# Side-chain recognition on a helical face of chorismate mutase

A lone tyrosine stood near the middle of a helical site on chorismate mutase from Formicincola oecophyllae, with a hydrophobic patch beside it and charged residues toward both ends. A 76-residue minibinder was modelled against this surface. All structures and outcomes here were computed, and none was measured.

Target sequence: MAKPLSREEALAEIDRLRHGIDCIDAALVYMVAERFRCTGEIGAIKARAALPPVDEAREGRQKARLAKLAAEAGLSPDVVEGLFRYMTTEAVRRHREIAARTQQATPPAKPA

Starting binder sequence: MSPLAKAILKGIEDIVDGVPSMSDKELKKAMNEVVDGFKAVHDNADKLTLDERTLLYSALAGALAKLLAQEDKNHQ

In silico complex, binder last:
Amino acid sequence: MAKPLSREEALAEIDRLRHGIDCIDAALVYMVAERFRCTGEIGAIKARAALPPVDEAREGRQKARLAKLAAEAGLSPDVVEGLFRYMTTEAVRRHREIAARTQQATPPAKPA
Amino acid sequence: MSPLAKAILKGIEDIVDGVPSMSDKELKKAMNEVVDGFKAVHDNADKLTLDERTLLYSALAGALAKLLAQEDKNHQ
Repeated sequence: MAKPLSREEALAEIDRLRHGIDCIDAALVYMVAERFRCTGEIGAIKARAALPPVDEAREGRQKARLAKLAAEAGLSPDVVEGLFRYMTTEAVRRHREIAARTQQATPPAKPA
Repeated sequence: MSPLAKAILKGIEDIVDGVPSMSDKELKKAMNEVVDGFKAVHDNADKLTLDERTLLYSALAGALAKLLAQEDKNHQ
């Protein structure tokens, strides 16, 4: 059995774990920002090629891949799906915004 | 690889090489330096290629994981 912790020992252990969480959170924020940098580049390509902001086949493959990763990591699939749904929704919003700005600055070729 | 990417990578490698001998105080400082590394890659993203950013973020994530694992080991 683990020895009961004094109040001081418990607070020190919690502080150590919270600092670790803060570092993990910072890494997550910057990785999310990099993800948006990448999807932003994709959005610019889509706008120049008059491709739609949503690619349902890609979204299906991504959802399947993320479900597999969640299982391997021992994470609830609902938590992982929810997290990536927020990021995907925001990426599509930005793709529409990029398309609108590209329309104003450089008129698109007539769609087929 | 660009000089900037090489400089950031060297900093990460120096941290990783030191991990087995770090005290708890040194681990906390090193984790903060890894966080600063994420910020440095982000702040300099326009000066780095996609491949360079991918490499550096992967190395930073690995360094953080090693630091966390070592901290956990020290508390067993």

The binder's second and third helices lay along the site, from the target's Glu13 to its Glu41, passing that tyrosine, Tyr30. Every mutant carried a pair of binder mutations and was compared with the working design, the best one up to that point.

## 1. K28R and A45F

K28R with A45F left the prediction about level. On the binder's second helix, Arg28 kept the lysine's salt bridge to the target's Asp15 and its contact with His19, while Phe45 met target Arg37 as alanine had. The binder's Asp46 and Arg53 lost their bridges to Arg37 and Glu41, respectively. The starting design stayed.

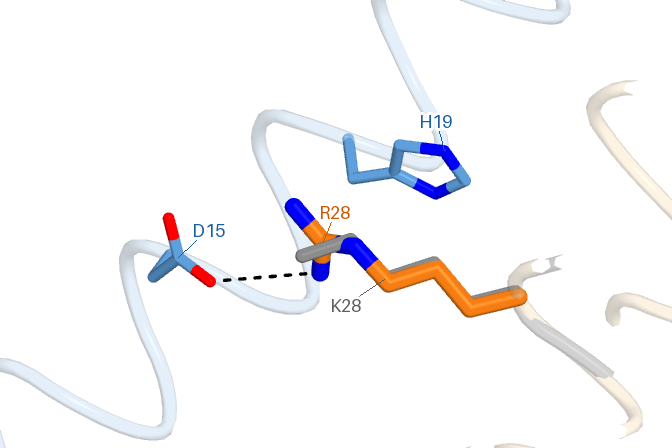
K28R beside Asp15 and His19, with the old side chain gray, the new one orange and target residues blue. Each close-up shows one of several predicted models, with close polar atoms joined by dashes; only those that persist from model to model count as bonds in the text.

## 2. F38V and L64V

The mutant carrying F38V and L64V ranked far lower and could not be placed reliably. The binder's Phe38 had rested against the target's Ala27, Tyr30 and Met31, and its third-helix Leu64 against Cys23 and Ile24. Valine is hydrophobic too, but was probably too short to fill this patch.

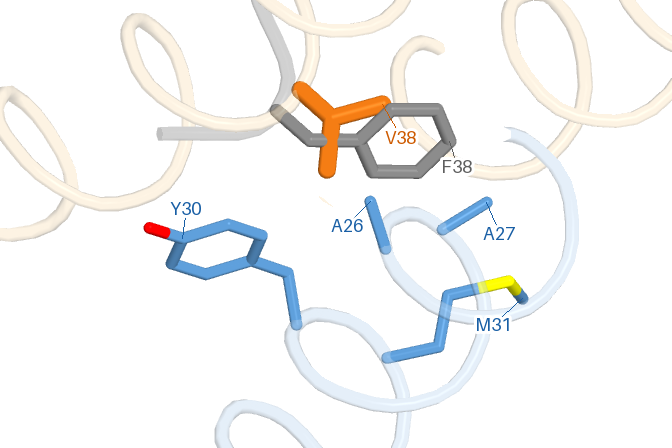
F38V near the target's Ala26, Ala27, Tyr30 and Met31.

## 3. R53H and E71N

R53H and E71N made binding much less likely, by the model, and left the binder's position uncertain. At opposite ends of its third helix, Arg53 had paired with the target's Glu34 and Glu41, and Glu71 with Arg16. Both replacements were shorter and largely or wholly neutral, which plausibly loosened both ends together.

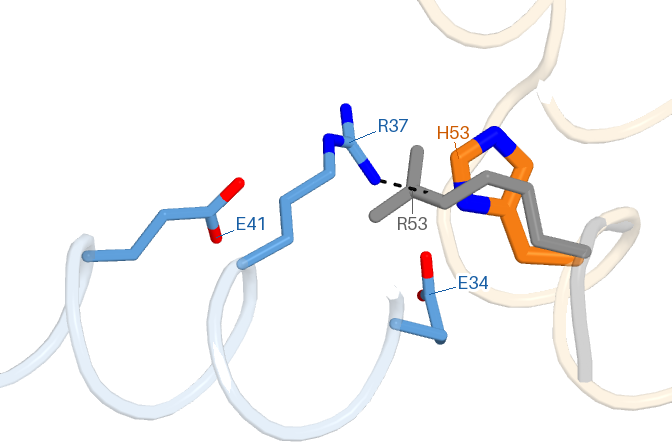
R53H near the target's Glu34, Arg37 and Glu41.

## 4. K28D and D46K

With K28D and D46K, the modelled interaction got weaker. Binder Asp28 hydrogen-bonded to the target's His19 but gave up the bridge to Asp15. Lys46 found no lasting partner, whereas aspartate had paired with target Arg37. Each reversal put a like charge where an opposite one had been, a likely reason for the decline.

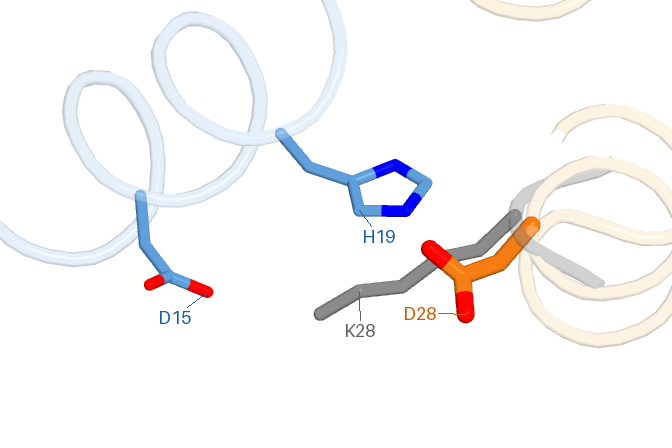
K28D beside the target's Asp15 and His19.

## 5. F38M and R53K

The pair F38M and R53K came out behind in the prediction. Binder Met38 still touched the target's Ala27 and Tyr30, but not its Met31. Lys53 held target Glu34 without engaging Glu41, and the binder's Asp46 let go of Arg37. Even these conservative replacements seemed to cover less of the site.

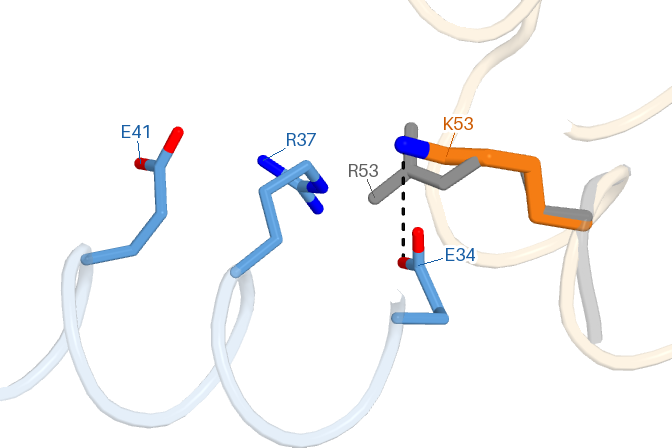
R53K near the target's Glu34, Arg37 and Glu41.

## 6. N32D and K39E

The predicted effect of N32D with K39E was positive, and this mutant became the working design. On the second helix, Asp32 preserved the hydrogen bond to the target's His19, and Glu39 lay against Tyr30 as lysine had. Binder Arg53 lost its bridge to Glu41. A carboxylate may have suited the histidine better than an amide, but the contacts did not explain the gain.

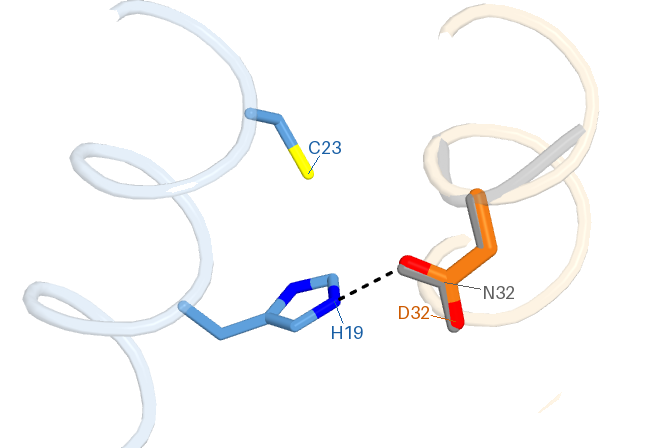
N32D beside the target's His19 and Cys23.

## 7. K28R and E71D

Adding K28R and E71D strengthened the modelled interaction, and both were carried forward. In the working design, binder Lys28 had been touching only the target's His19; arginine restored the bridge to Asp15. The shorter Asp71 stayed paired with target Arg16. The binder's Arg53 also regained Glu41, and its Leu68 reached Gly20, suggesting a closer fit overall. K28R had brought no gain alongside A45F, so it could not be credited alone.

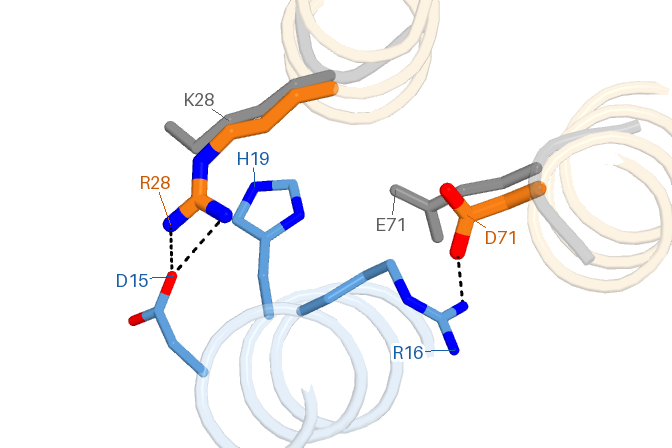
K28R and E71D with the target's Asp15, Arg16 and His19.

## 8. F38W and R53K

F38W combined with R53K ranked much lower. Binder Trp38 touched the same target residues as phenylalanine, and the binder's Met31 gained contact with Cys23. Lys53 again bridged to target Glu34 but not Glu41, and binder Asp46 parted from Arg37. The larger ring may have crowded the patch, although the lysine could have shared the blame.

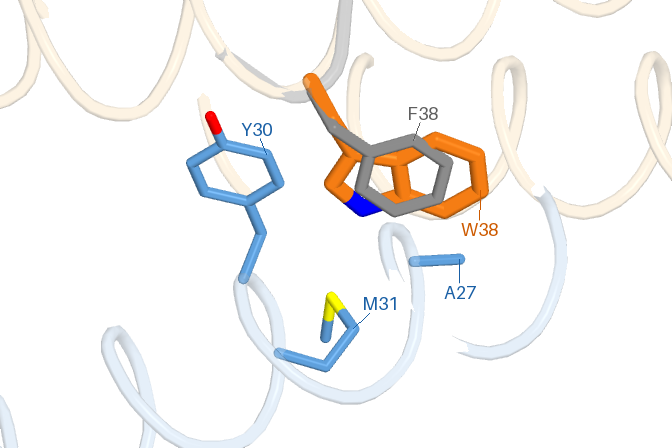
F38W against the target's Ala27, Tyr30 and Met31.

## 9. A45H and A65L

By the model, the A45H and A65L mutant was less likely to bind. Binder His45 stayed against the target's Arg37, but the bridges from Asp46 to Arg37 and from Arg53 to Glu41 disappeared. Third-helix position 65 made no persistent target contact with either side chain, so any effect of the leucine was presumably indirect.

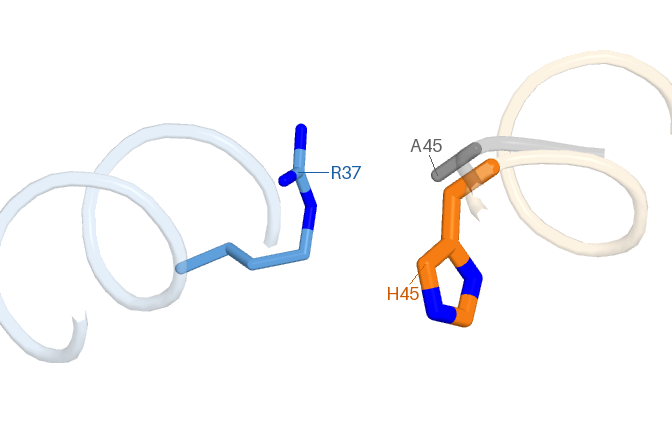
A45H beside the target's Arg37.

## 10. R28L and R53Y

R28L and R53Y had a strongly negative predicted effect, with no dependable placement of the binder. Its arginines had paired with the target's Asp15 at one end and with Glu34 and Glu41 at the other. Neither leucine nor tyrosine could supply the positive charge that these acidic spots appeared to need.

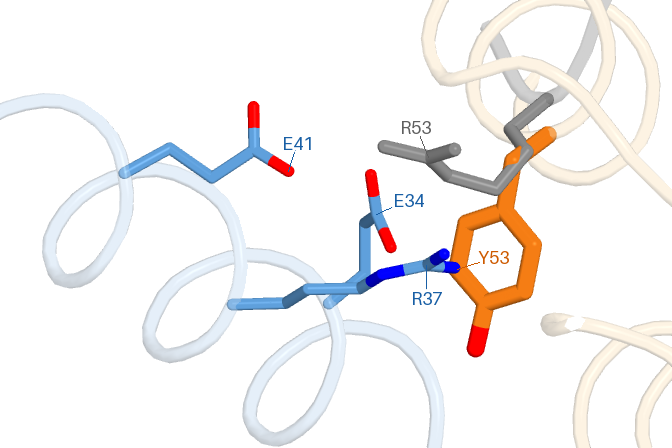
R53Y near the target's Glu34, Arg37 and Glu41.

## 11. G18A and L50H

G18A together with L50H came out ahead in the prediction and gave the new working design. First-helix position 18 remained without a regular target contact. On the third helix, Leu50 had grazed the target's Glu34 and Cys38, while histidine grazed only Cys38. These contacts offered no explanation, though alanine generally supports a helix better than glycine.

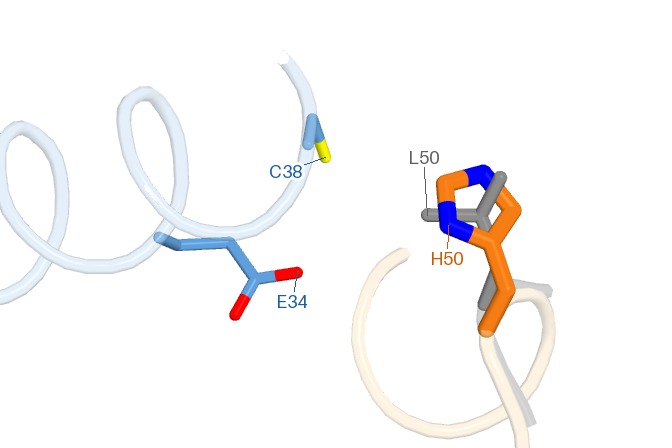
L50H near the target's Glu34 and Cys38.

## 12. A45H and Y57L

A45H with Y57L ranked about the same, and neither was kept. Third-helix Leu57 covered the target's Met31 and Glu34 as tyrosine had. Binder His45 touched Arg37, and the bridges from Asp46 to Arg37 and Arg53 to Glu41 vanished again. Their loss was evidently tolerable here, casting suspicion on A65L in mutant 9.

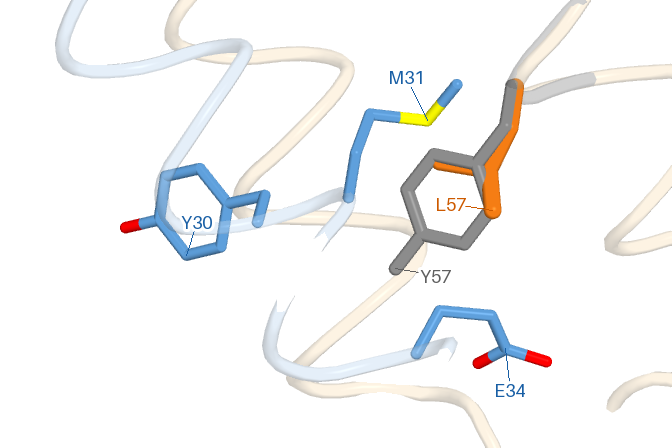
Y57L beside the target's Tyr30, Met31 and Glu34.

## 13. K29E and Y57L

The predicted effect of K29E and Y57L was negligible, so the working design stood. Second-helix position 29 formed no lasting target contact with either charge. Binder Leu57 once more lay against the target's Met31 and Glu34, suggesting that a nonpolar surface was enough there, without the ring or hydroxyl.

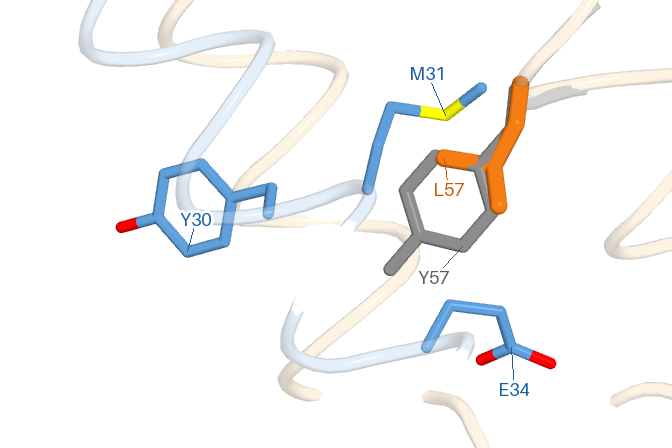
Y57L with the target's Tyr30, Met31 and Glu34.

## 14. A45D and D71Y

Under A45D and D71Y, the modelled interaction got much weaker. Binder Tyr71 leaned on the target's Arg16 but could not form a salt bridge. Asp45 touched target Arg37 without forming one either, while its neighbor Asp46 lost its own. Since that last loss had been tolerated before, the missing charge at 71 was a reasonable suspect.

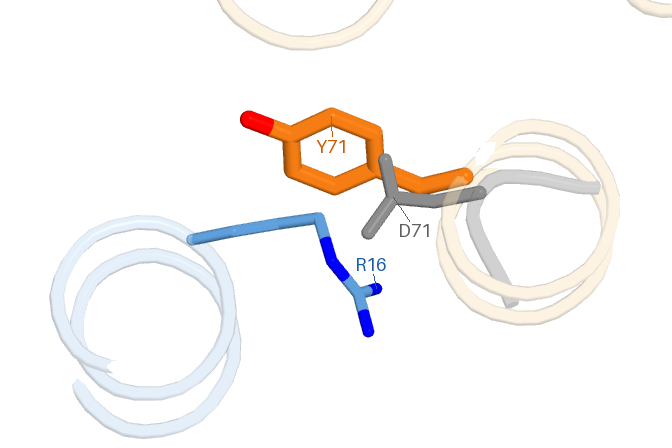
D71Y beside the target's Arg16.

## 15. A40I and A45H

A40I and A45H left binding about as likely, by the model, and were not retained. Second-helix position 40 had no consistent target contact before or after. This time binder His45 hydrogen-bonded to the target's Arg37 while Asp46 lost its bridge, perhaps trading one polar interaction for another.

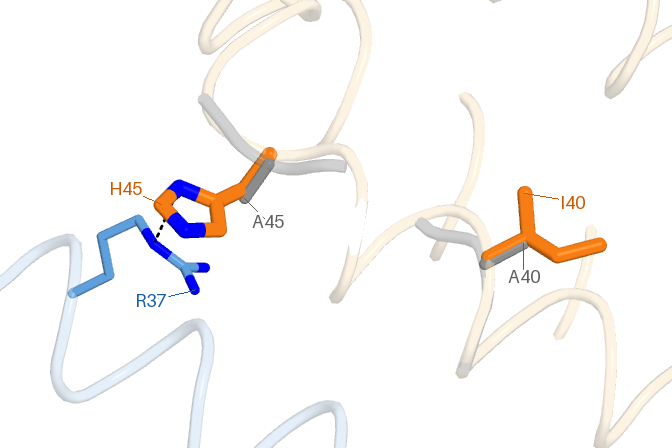
A45H and A40I, with the target's Arg37.

## 16. F38S and L64R

The mutant with F38S and L64R fell far behind in the prediction. Binder Ser38 kept the target's Tyr30 but lost its Ala27 and Met31. Arg64 touched Ala27 as well as the leucine's partner, Cys23, probably bringing charge into a nonpolar area. New contacts from the binder's Met31 to Cys23, and a backbone hydrogen bond between its Arg28 and His19, did not compensate.

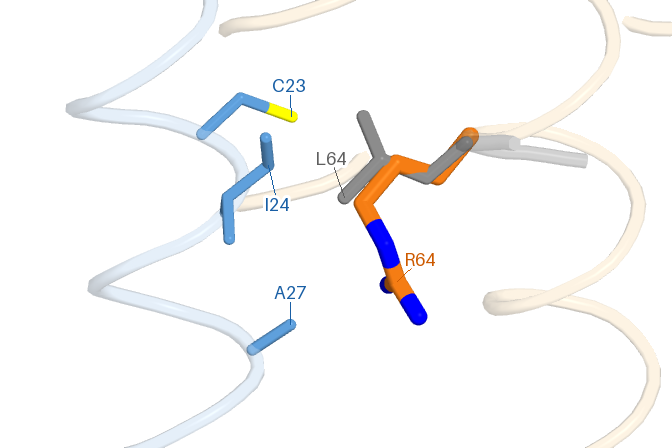
L64R near the target's Cys23, Ile24 and Ala27.

## 17. R28N and D71Q

For R28N with D71Q, the predicted effect was negative. Binder Asn28 hydrogen-bonded to the target's His19, and Gln71 to Arg16, but the salt bridges to Asp15 and Arg16 were gone. Neutral amides appeared to be incomplete substitutes for charge at this end.

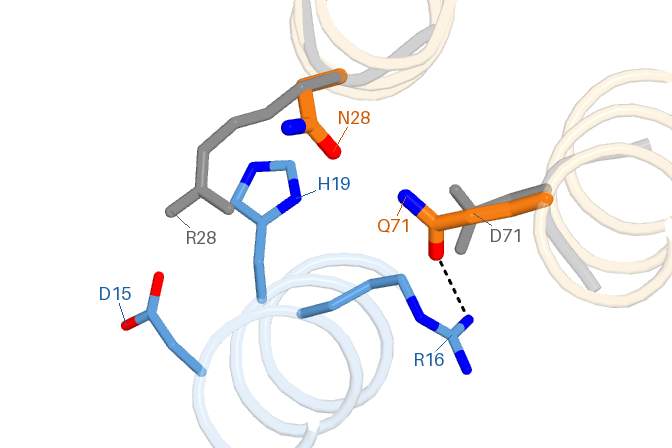
R28N and D71Q with the target's Asp15, Arg16 and His19.

## 18. R28L and H75F

R28L paired with H75F ranked lower. Binder Leu28 remained against the target's His19 but lost Asp15. Near the end of the third helix, Phe75 touched target Glu13 in addition to the histidine's partner, Arg16. The added contact, a nonpolar ring beside a carboxylate, apparently did not make up for the salt bridge.

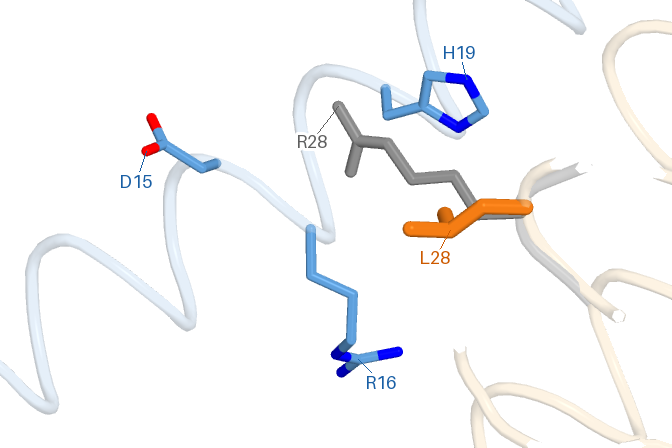
R28L near the target's Asp15, Arg16 and His19.

## What the target favored

Mutant 11 was the best overall, carrying G18A, K28R, N32D, K39E, L50H and E71D. It ranked far above the start, with a confidently predicted interface.

Final binder sequence: MSPLAKAILKGIEDIVDAVPSMSDKELRKAMDEVVDGFEAVHDNADKLTHDERTLLYSALAGALAKLLAQDDKNHQ

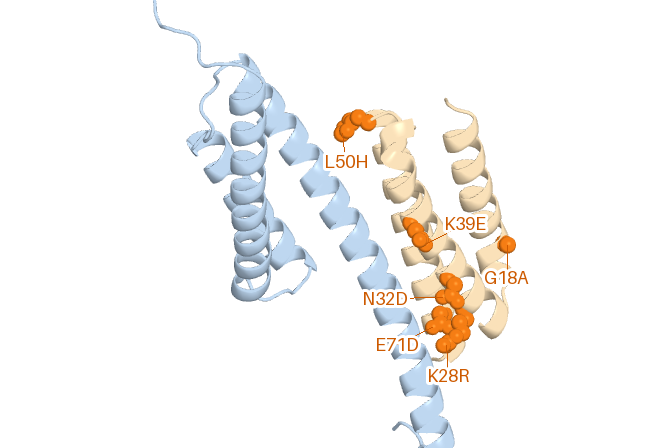
The final complex, with the target pale blue, the binder pale orange and side chains that differ from the start as orange spheres.

Because mutations came in pairs, preferences at single positions remained inferences. In the middle of the site, the predictions favored well-fitted hydrophobic binder residues: Phe38 over the target's Ala27, Tyr30 and Met31, Leu64 at Cys23, and Leu68 at Gly20 and Ile24. Position 57 accepted tyrosine or leucine.

Around that center they favored complementary charge: binder Arg28 for the target's Asp15, Asp71 for Arg16, and Arg53 for Glu34 and Glu41. Acidic residues at binder positions 32 and 39, beside the target's His19 and Tyr30, helped as a pair, as did Ala18 and His50 outside the main contacts. Enlarging Ala45 brought no predicted gain and always coincided with loss of the bridge from Asp46 to target Arg37.

The changes to avoid, by the model, were those found only in lower-ranking mutants: smaller, larger or polar replacements for the binder's Phe38, valine or arginine at 64, removal of the charge at 28 or 71, and replacement of Arg53, even by lysine.